Mutating a nanobody against a bacterial SprT-like protein

Target, a bacterial SprT-like domain-containing protein: MIYLQINGQIKNKKYIYGYLENLSRSLNIHRLRSKAIIVRFSKELDDGNQGNCWGDRKEGYITINIAKTCEGEPYSTAEMMQTLAHEMVHAKQYLRGELDGYSGSWKGRKPRNYQYHNQPWEKEAYAREEYLFGTCW

Starting nanobody, numbered sequentially along the chain: QVQLQESGGGLVQAGGSLRLSCAASAAFSDIRFIGWYRQAPGKERAAAAAAATGRIVEAADSVKGRFTISRDNAKNTVYLQMNSLKPEDTAVYYCAARLKSPKAKRYWGQGTQVTVSS

The two are predicted to dock like this:
Amino acid sequence: MIYLQINGQIKNKKYIYGYLENLSRSLNIHRLRSKAIIVRFSKELDDGNQGNCWGDRKEGYITINIAKTCEGEPYSTAEMMQTLAHEMVHAKQYLRGELDGYSGSWKGRKPRNYQYHNQPWEKEAYAREEYLFGTCW
Amino acid sequence: QVQLQESGGGLVQAGGSLRLSCAASAAFSDIRFIGWYRQAPGKERAAAAAAATGRIVEAADSVKGRFTISRDNAKNTVYLQMNSLKPEDTAVYYCAARLKSPKAKRYWGQGTQVTVSS
């Protein structure tokens, strides 16, 4: 089983570990036993985003950050779990070498200047997040 | 920028059912529905059923098993099916959504009143 770790204060942590295991199985990354995904819950993120995903294949671990508030207003558990499904798609993209954090290449193709909504990695993550959330939580 | 419109509220006897609808503006493909919230008299707005895919993820024990979320993608509409209604379910019901964007804020509808008589 891929190593999963949750950091930060969050209720229902036991259920979130189960969710991460289900997501890892659905994304077919659960057998990467030398790899780790570290999920951190914080009041706000440095980039102001709902979530982010950092790391690359060579480091052996991926860091996911999930914001607990939007301009002081708490996100619901469902909102945070849907964001977490989105970021887990990015973790899969990094761990399988589909997205390269250094070169910016996508599936071996050289980097291109994409507008956000046209980024292939974001299109996949948005396309899959609802299904993953609904089937894994 | 995002307009949400709830409908389907009204007066219903205890034990009855209602189905609420939430429709968004024409730019629906850019929107992530979050779920349904309610605000009872004298209370803060709280999640009634927070799920985008027909599963209830965050709900008070008092609604567990009675409320179901569904979605009609062709109509860009999310529904809240409320069964076995009780007077304590009386509230203004809101749907919530955000843009599919890293820094999206949450948008609220104007709400629809649900009143359950004993």

All structures and binding outcomes here are computed, and none has been measured.

1. Q: What does A52T in CDR2 do to the starting design? A: It is predicted to improve binding and becomes the template. Ala52 only grazes the target's Gln82 and Phe133. Threonine rests against both and hydrogen-bonds to target Glu130. Its extra methyl and hydroxyl probably suit this partly polar patch, although binder Arg71 and Arg106 lose salt bridges to target Glu130 and Glu73, respectively.

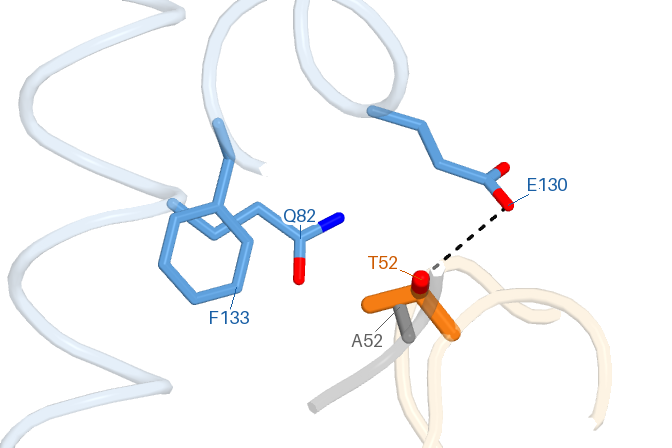
A52T, with the old side chain gray, the new one orange, and target Gln82, Glu130 and Phe133 blue. These views use one predicted model apiece and draw its polar contacts as dashes; the text counts only contacts that most of the models share.

2. Q: How does V57L+P102L+K103L fare? A: Predicted binding is greatly reduced, and the template stays. In it, CDR2's Val57 touches target Phe133. In CDR3, Pro102 lies against target Tyr116, and Lys103 hydrogen-bonds to the target's Asp47 backbone. Leucine lacks proline's rigidity and lysine's amine, but the variant has no reliable pose to show which matters.

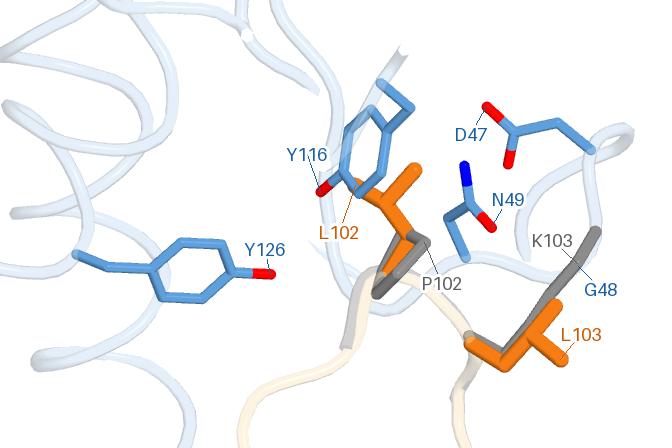
P102L+K103L near target Asp47, Asn49 and Tyr116.

3. Q: What follows from T53N+K100Y+A104V? A: The variant is predicted to bind far more weakly and is dropped. Template Thr53 hydrogen-bonds to target Glu130, Lys100 leans on target Tyr126, and Ala104 pairs backbones with target Gly48. Branched valine might crowd that pairing, though the new pose is too uncertain to tell.

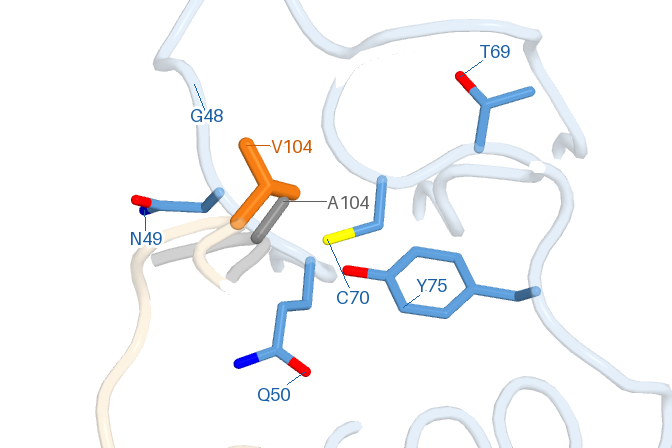
A104V beside target Gly48, Asn49 and Gln50.

4. Q: What about F33W+K105R+R106I? A: This set is predicted to impair binding severely and is not kept. CDR1's Phe33 sits against target Ala78 and Glu79, while Lys105 and Arg106 form salt bridges with target Glu71 and Glu79, respectively. Isoleucine cannot pair with an acid and tryptophan needs more room, but without a dependable pose neither can be singled out.

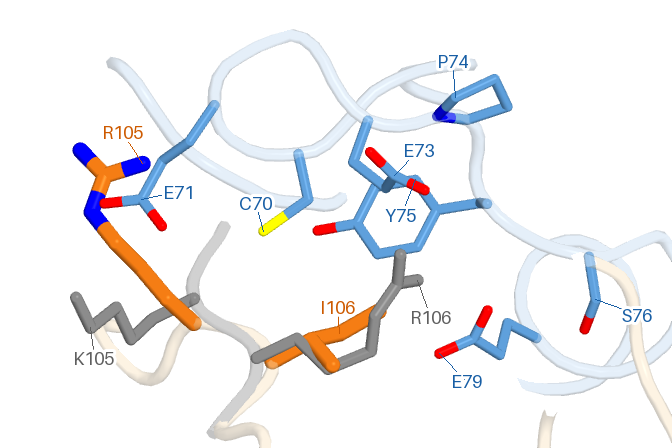
K105R+R106I laid onto the template's pose, near target Glu71, Glu73 and Glu79.

5. Q: Does I56G in CDR2 make a difference? A: It is expected to reduce affinity, so the template stands. Neither residue touches the target consistently, but binder Glu58 loses its hydrogen bond to target Ser76. Glycine may loosen the loop, although the contacts explain little here.

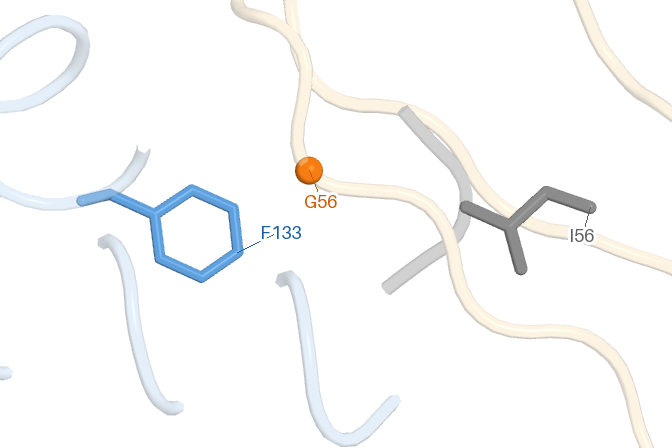
I56G near target Phe133, with the old binder laid onto the new pose.

6. Q: What happens with R106Y? A: The nanobody is predicted to bind more weakly, and Arg106 stays. Arginine touches target Cys70, hydrogen-bonds to the target's Pro74 backbone and pairs with its Glu79. The tyrosine variant cannot be placed with confidence. This single mutation suggests that the acidic patch prefers a flexible cation to a neutral ring.

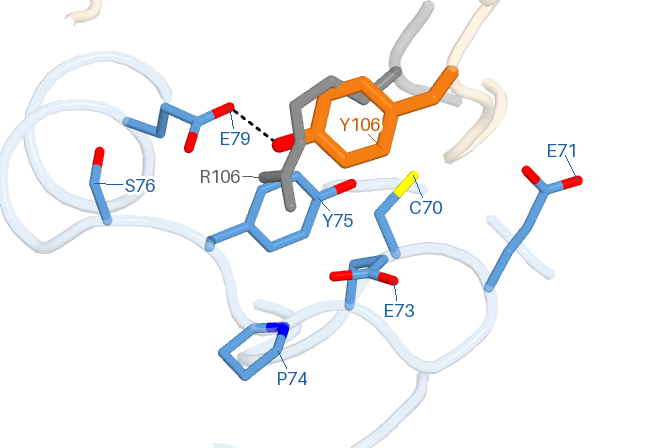
R106Y among target Cys70, Pro74 and Glu79.

7. Q: Where does E58L+K103L+A104T lead? A: Predicted binding is sharply reduced, leaving the template as it is. Glu58 hydrogen-bonds to target Ser76 and the backbone of target Thr77 and Ala78. Leucine side chains cannot make hydrogen bonds at 58 or 103, and threonine adds bulk at 104. Any of these could contribute, as no trustworthy pose emerges.

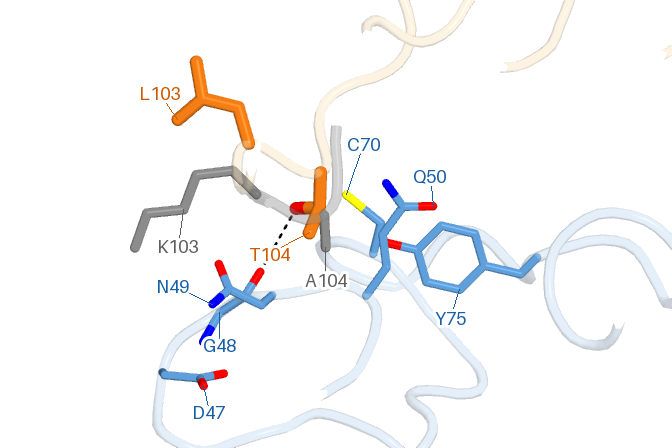
K103L+A104T near target Asp47, Gly48 and Gln50.

8. Q: How does the nanobody respond to R32T+F33Y+A104D? A: It is predicted to bind much more weakly, and the set is discarded. CDR1's Arg32 rests on target Tyr126 and forms a salt bridge with target Glu129. Threonine gives up that reach and charge, Tyr33 adds a hydroxyl, and Asp104 brings an acid toward an acidic surface. These remain possible causes, since the pose is unresolved.

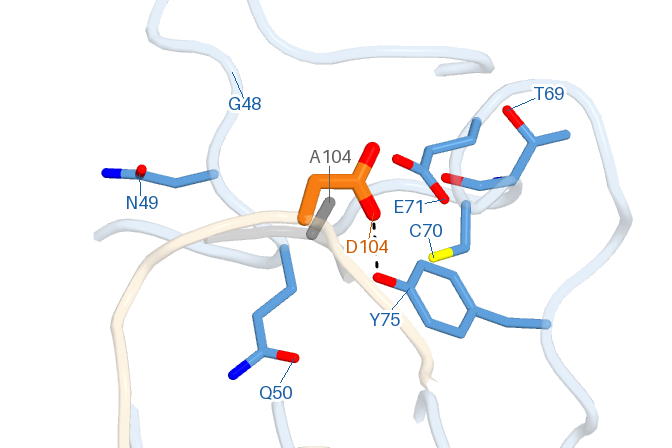
A104D near target Gly48, Gln50 and Glu71.

9. Q: What comes of F33Y+K100N+A104P? A: The combination is expected to reduce affinity greatly and is set aside, again without a reliable pose. Asparagine is shorter than the lysine that meets target Tyr126. Proline has no backbone NH, which could disrupt pairing with target Gly48. Ala104 never changes alone, however, so its role is an inference.

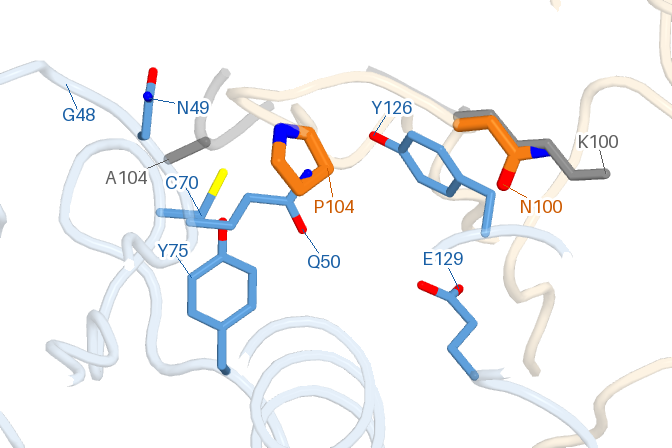
K100N+A104P laid onto the template's pose, near target Gly48, Gln50 and Tyr126.

10. Q: What is the effect of T53S+R98I+P102R? A: Predicted binding is greatly improved, and all three enter the template. Ser53 keeps the hydrogen bond to target Glu130. In CDR3, Ile98 gives up arginine's hydrogen bonds but still lies against target Tyr75 and Glu79. Arg102 retains proline's backbone pairing with target Gln50 and contact with Tyr116, and adds a salt bridge to target Glu122. That charge pair plausibly helps, though no mutation is isolated.

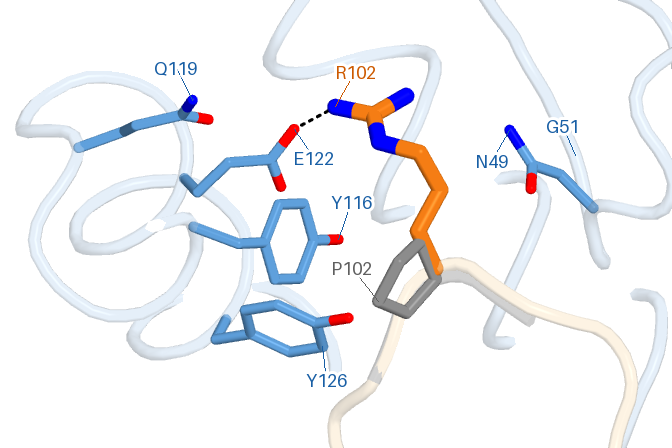
P102R with target Asn49, Tyr116 and Glu122.

11. Q: How does T52Y+S53Y+R106G turn out? A: It is predicted to impair binding heavily, so the template holds. Thr52 now just brushes target Gln82, and Ser53 bonds to target Glu130. Tyrosines may be too large there, while glycine removes Arg106's salt bridge to target Glu79. The variant's placement is too doubtful to separate these effects.

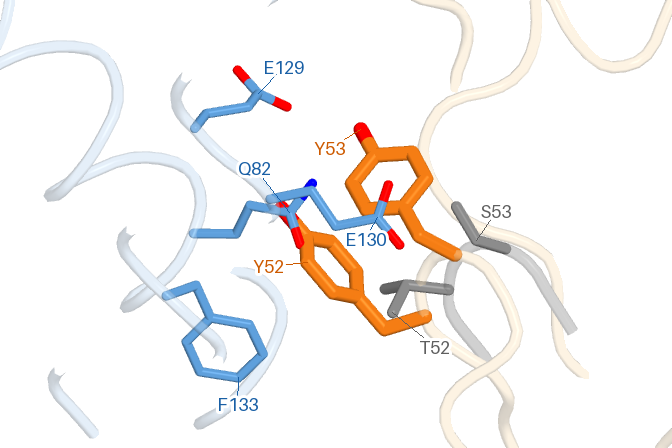
T52Y+S53Y laid onto the template's pose, near target Gln82, Glu130 and Phe133.

12. Q: What does V57F+R102V+K105Y bring? A: The variant is predicted to bind far more weakly and is not carried forward. Phe57 loses valine's contact with target Ala78. Val102 keeps the backbone pairing but loses the salt bridge to target Glu122, and Tyr105 touches target Glu71 without lysine's charge. Losing these charge pairs is a likely contributor.

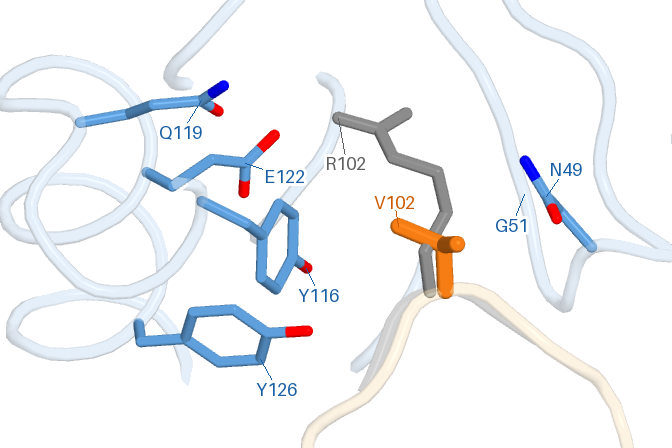
R102V near target Asn49, Tyr116 and Glu122.

13. Q: And I56G+V57T+S101D? A: The set is expected to enhance affinity and becomes the template. Gly56 and Thr57 only skim target Ala78, and Asp101 loses serine's backbone hydrogen bonds to target Gln50 and Tyr126. Elsewhere, Phe33 gains contact with target Tyr75, and Thr52 with target Ala78 and Glu79, while Arg106 loses its salt bridge. The mutated residues' own contacts do not explain the gain, so the loops may be resettling. I56G was unfavorable alone, which suggests that context matters.

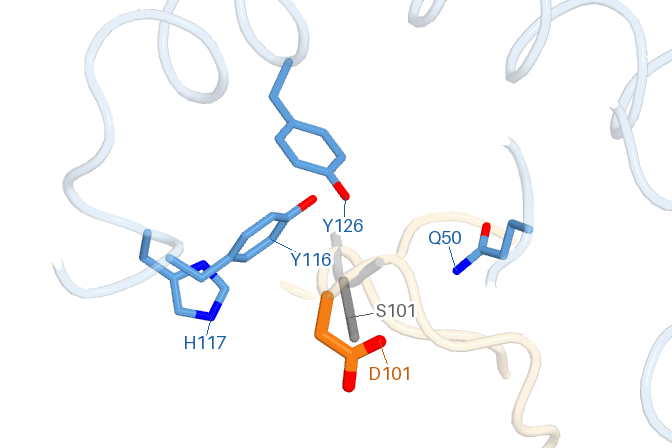
S101D near target Gln50, Tyr116 and Tyr126.

14. Q: What results from F28L+E58T+L99T? A: Predicted binding is essentially unchanged, and the template is retained. Position 28 in CDR1 makes no lasting contact either way. Thr58 still touches target Ser76 but loses the bond to the target's Thr77 backbone, and Thr99 loses leucine's backbone bond to target Gln50. New hydrogen bonds from binder Asp101 and Lys103 may compensate.

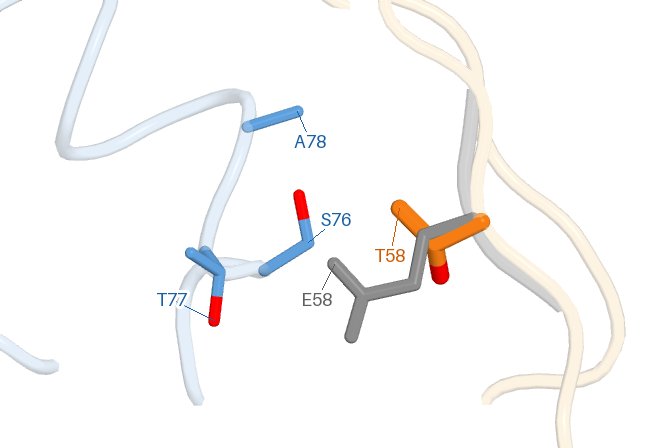
E58T beside target Ser76, Thr77 and Ala78.

15. Q: How does F33W+I98F+K105R compare? A: Predicted binding is much reduced, and the mutations are dropped. Trp33 gains a hydrogen bond to target Glu79 but leaves target Tyr75, and Phe98 touches the same residues as isoleucine. Arg105 loses lysine's salt bridge to target Glu71, and Thr52 loses contact with target Ala78, Glu79 and Gln82. The larger rings may push CDR2 away.

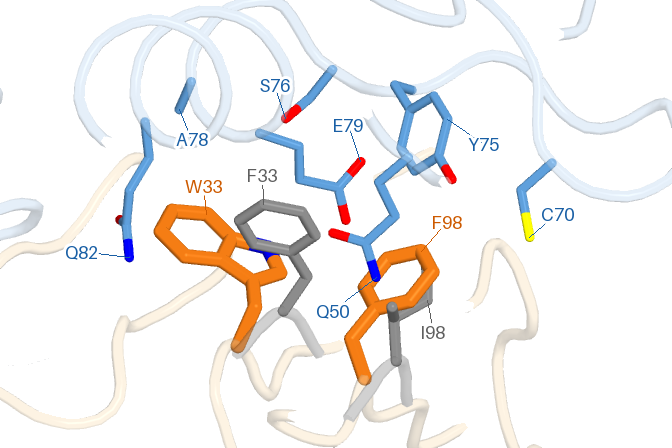
F33W+I98F near target Tyr75, Glu79 and Gln82.

The best design comes from round 13. It carries A52T+T53S+I56G+V57T+R98I+S101D+P102R and is predicted to bind far more tightly than the start, with a confidently modelled interface.

Final sequence: QVQLQESGGGLVQAGGSLRLSCAASAAFSDIRFIGWYRQAPGKERAAAAAATSGRGTEAADSVKGRFTISRDNAKNTVYLQMNSLKPEDTAVYYCAAILKDRKAKRYWGQGTQVTVSS

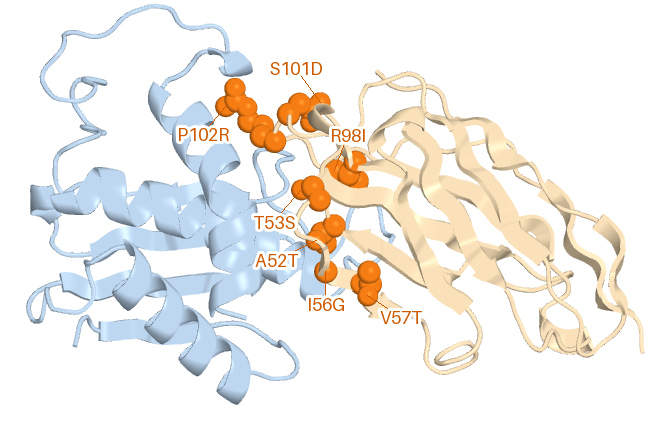
The final complex, with the target pale blue, the binder pale orange and the side chains that differ from the start as orange spheres.

What does this target want? The predictions favor positive side chains facing its acids: in the final binder, Arg32 meets target Glu129, Lys100 meets Glu130, Lys105 meets Glu71, and Arg106 lies along Glu73. Binder Arg102 rests against target Asn49 and Tyr116, within a CDR3 stretch whose backbone bonds to target Gly48 and Gln50. They also favor small hydroxyl-bearing residues at binder positions 52 and 53, by target Gln82 and Glu130, and hydrophobic Phe33 and Ile98 against target Tyr75.

They disfavor tyrosine at binder position 106. With less certainty, because the mutations come in groups, they also argue against removing CDR3's positive charges, replacing Ala104, or enlarging positions 33 and 53.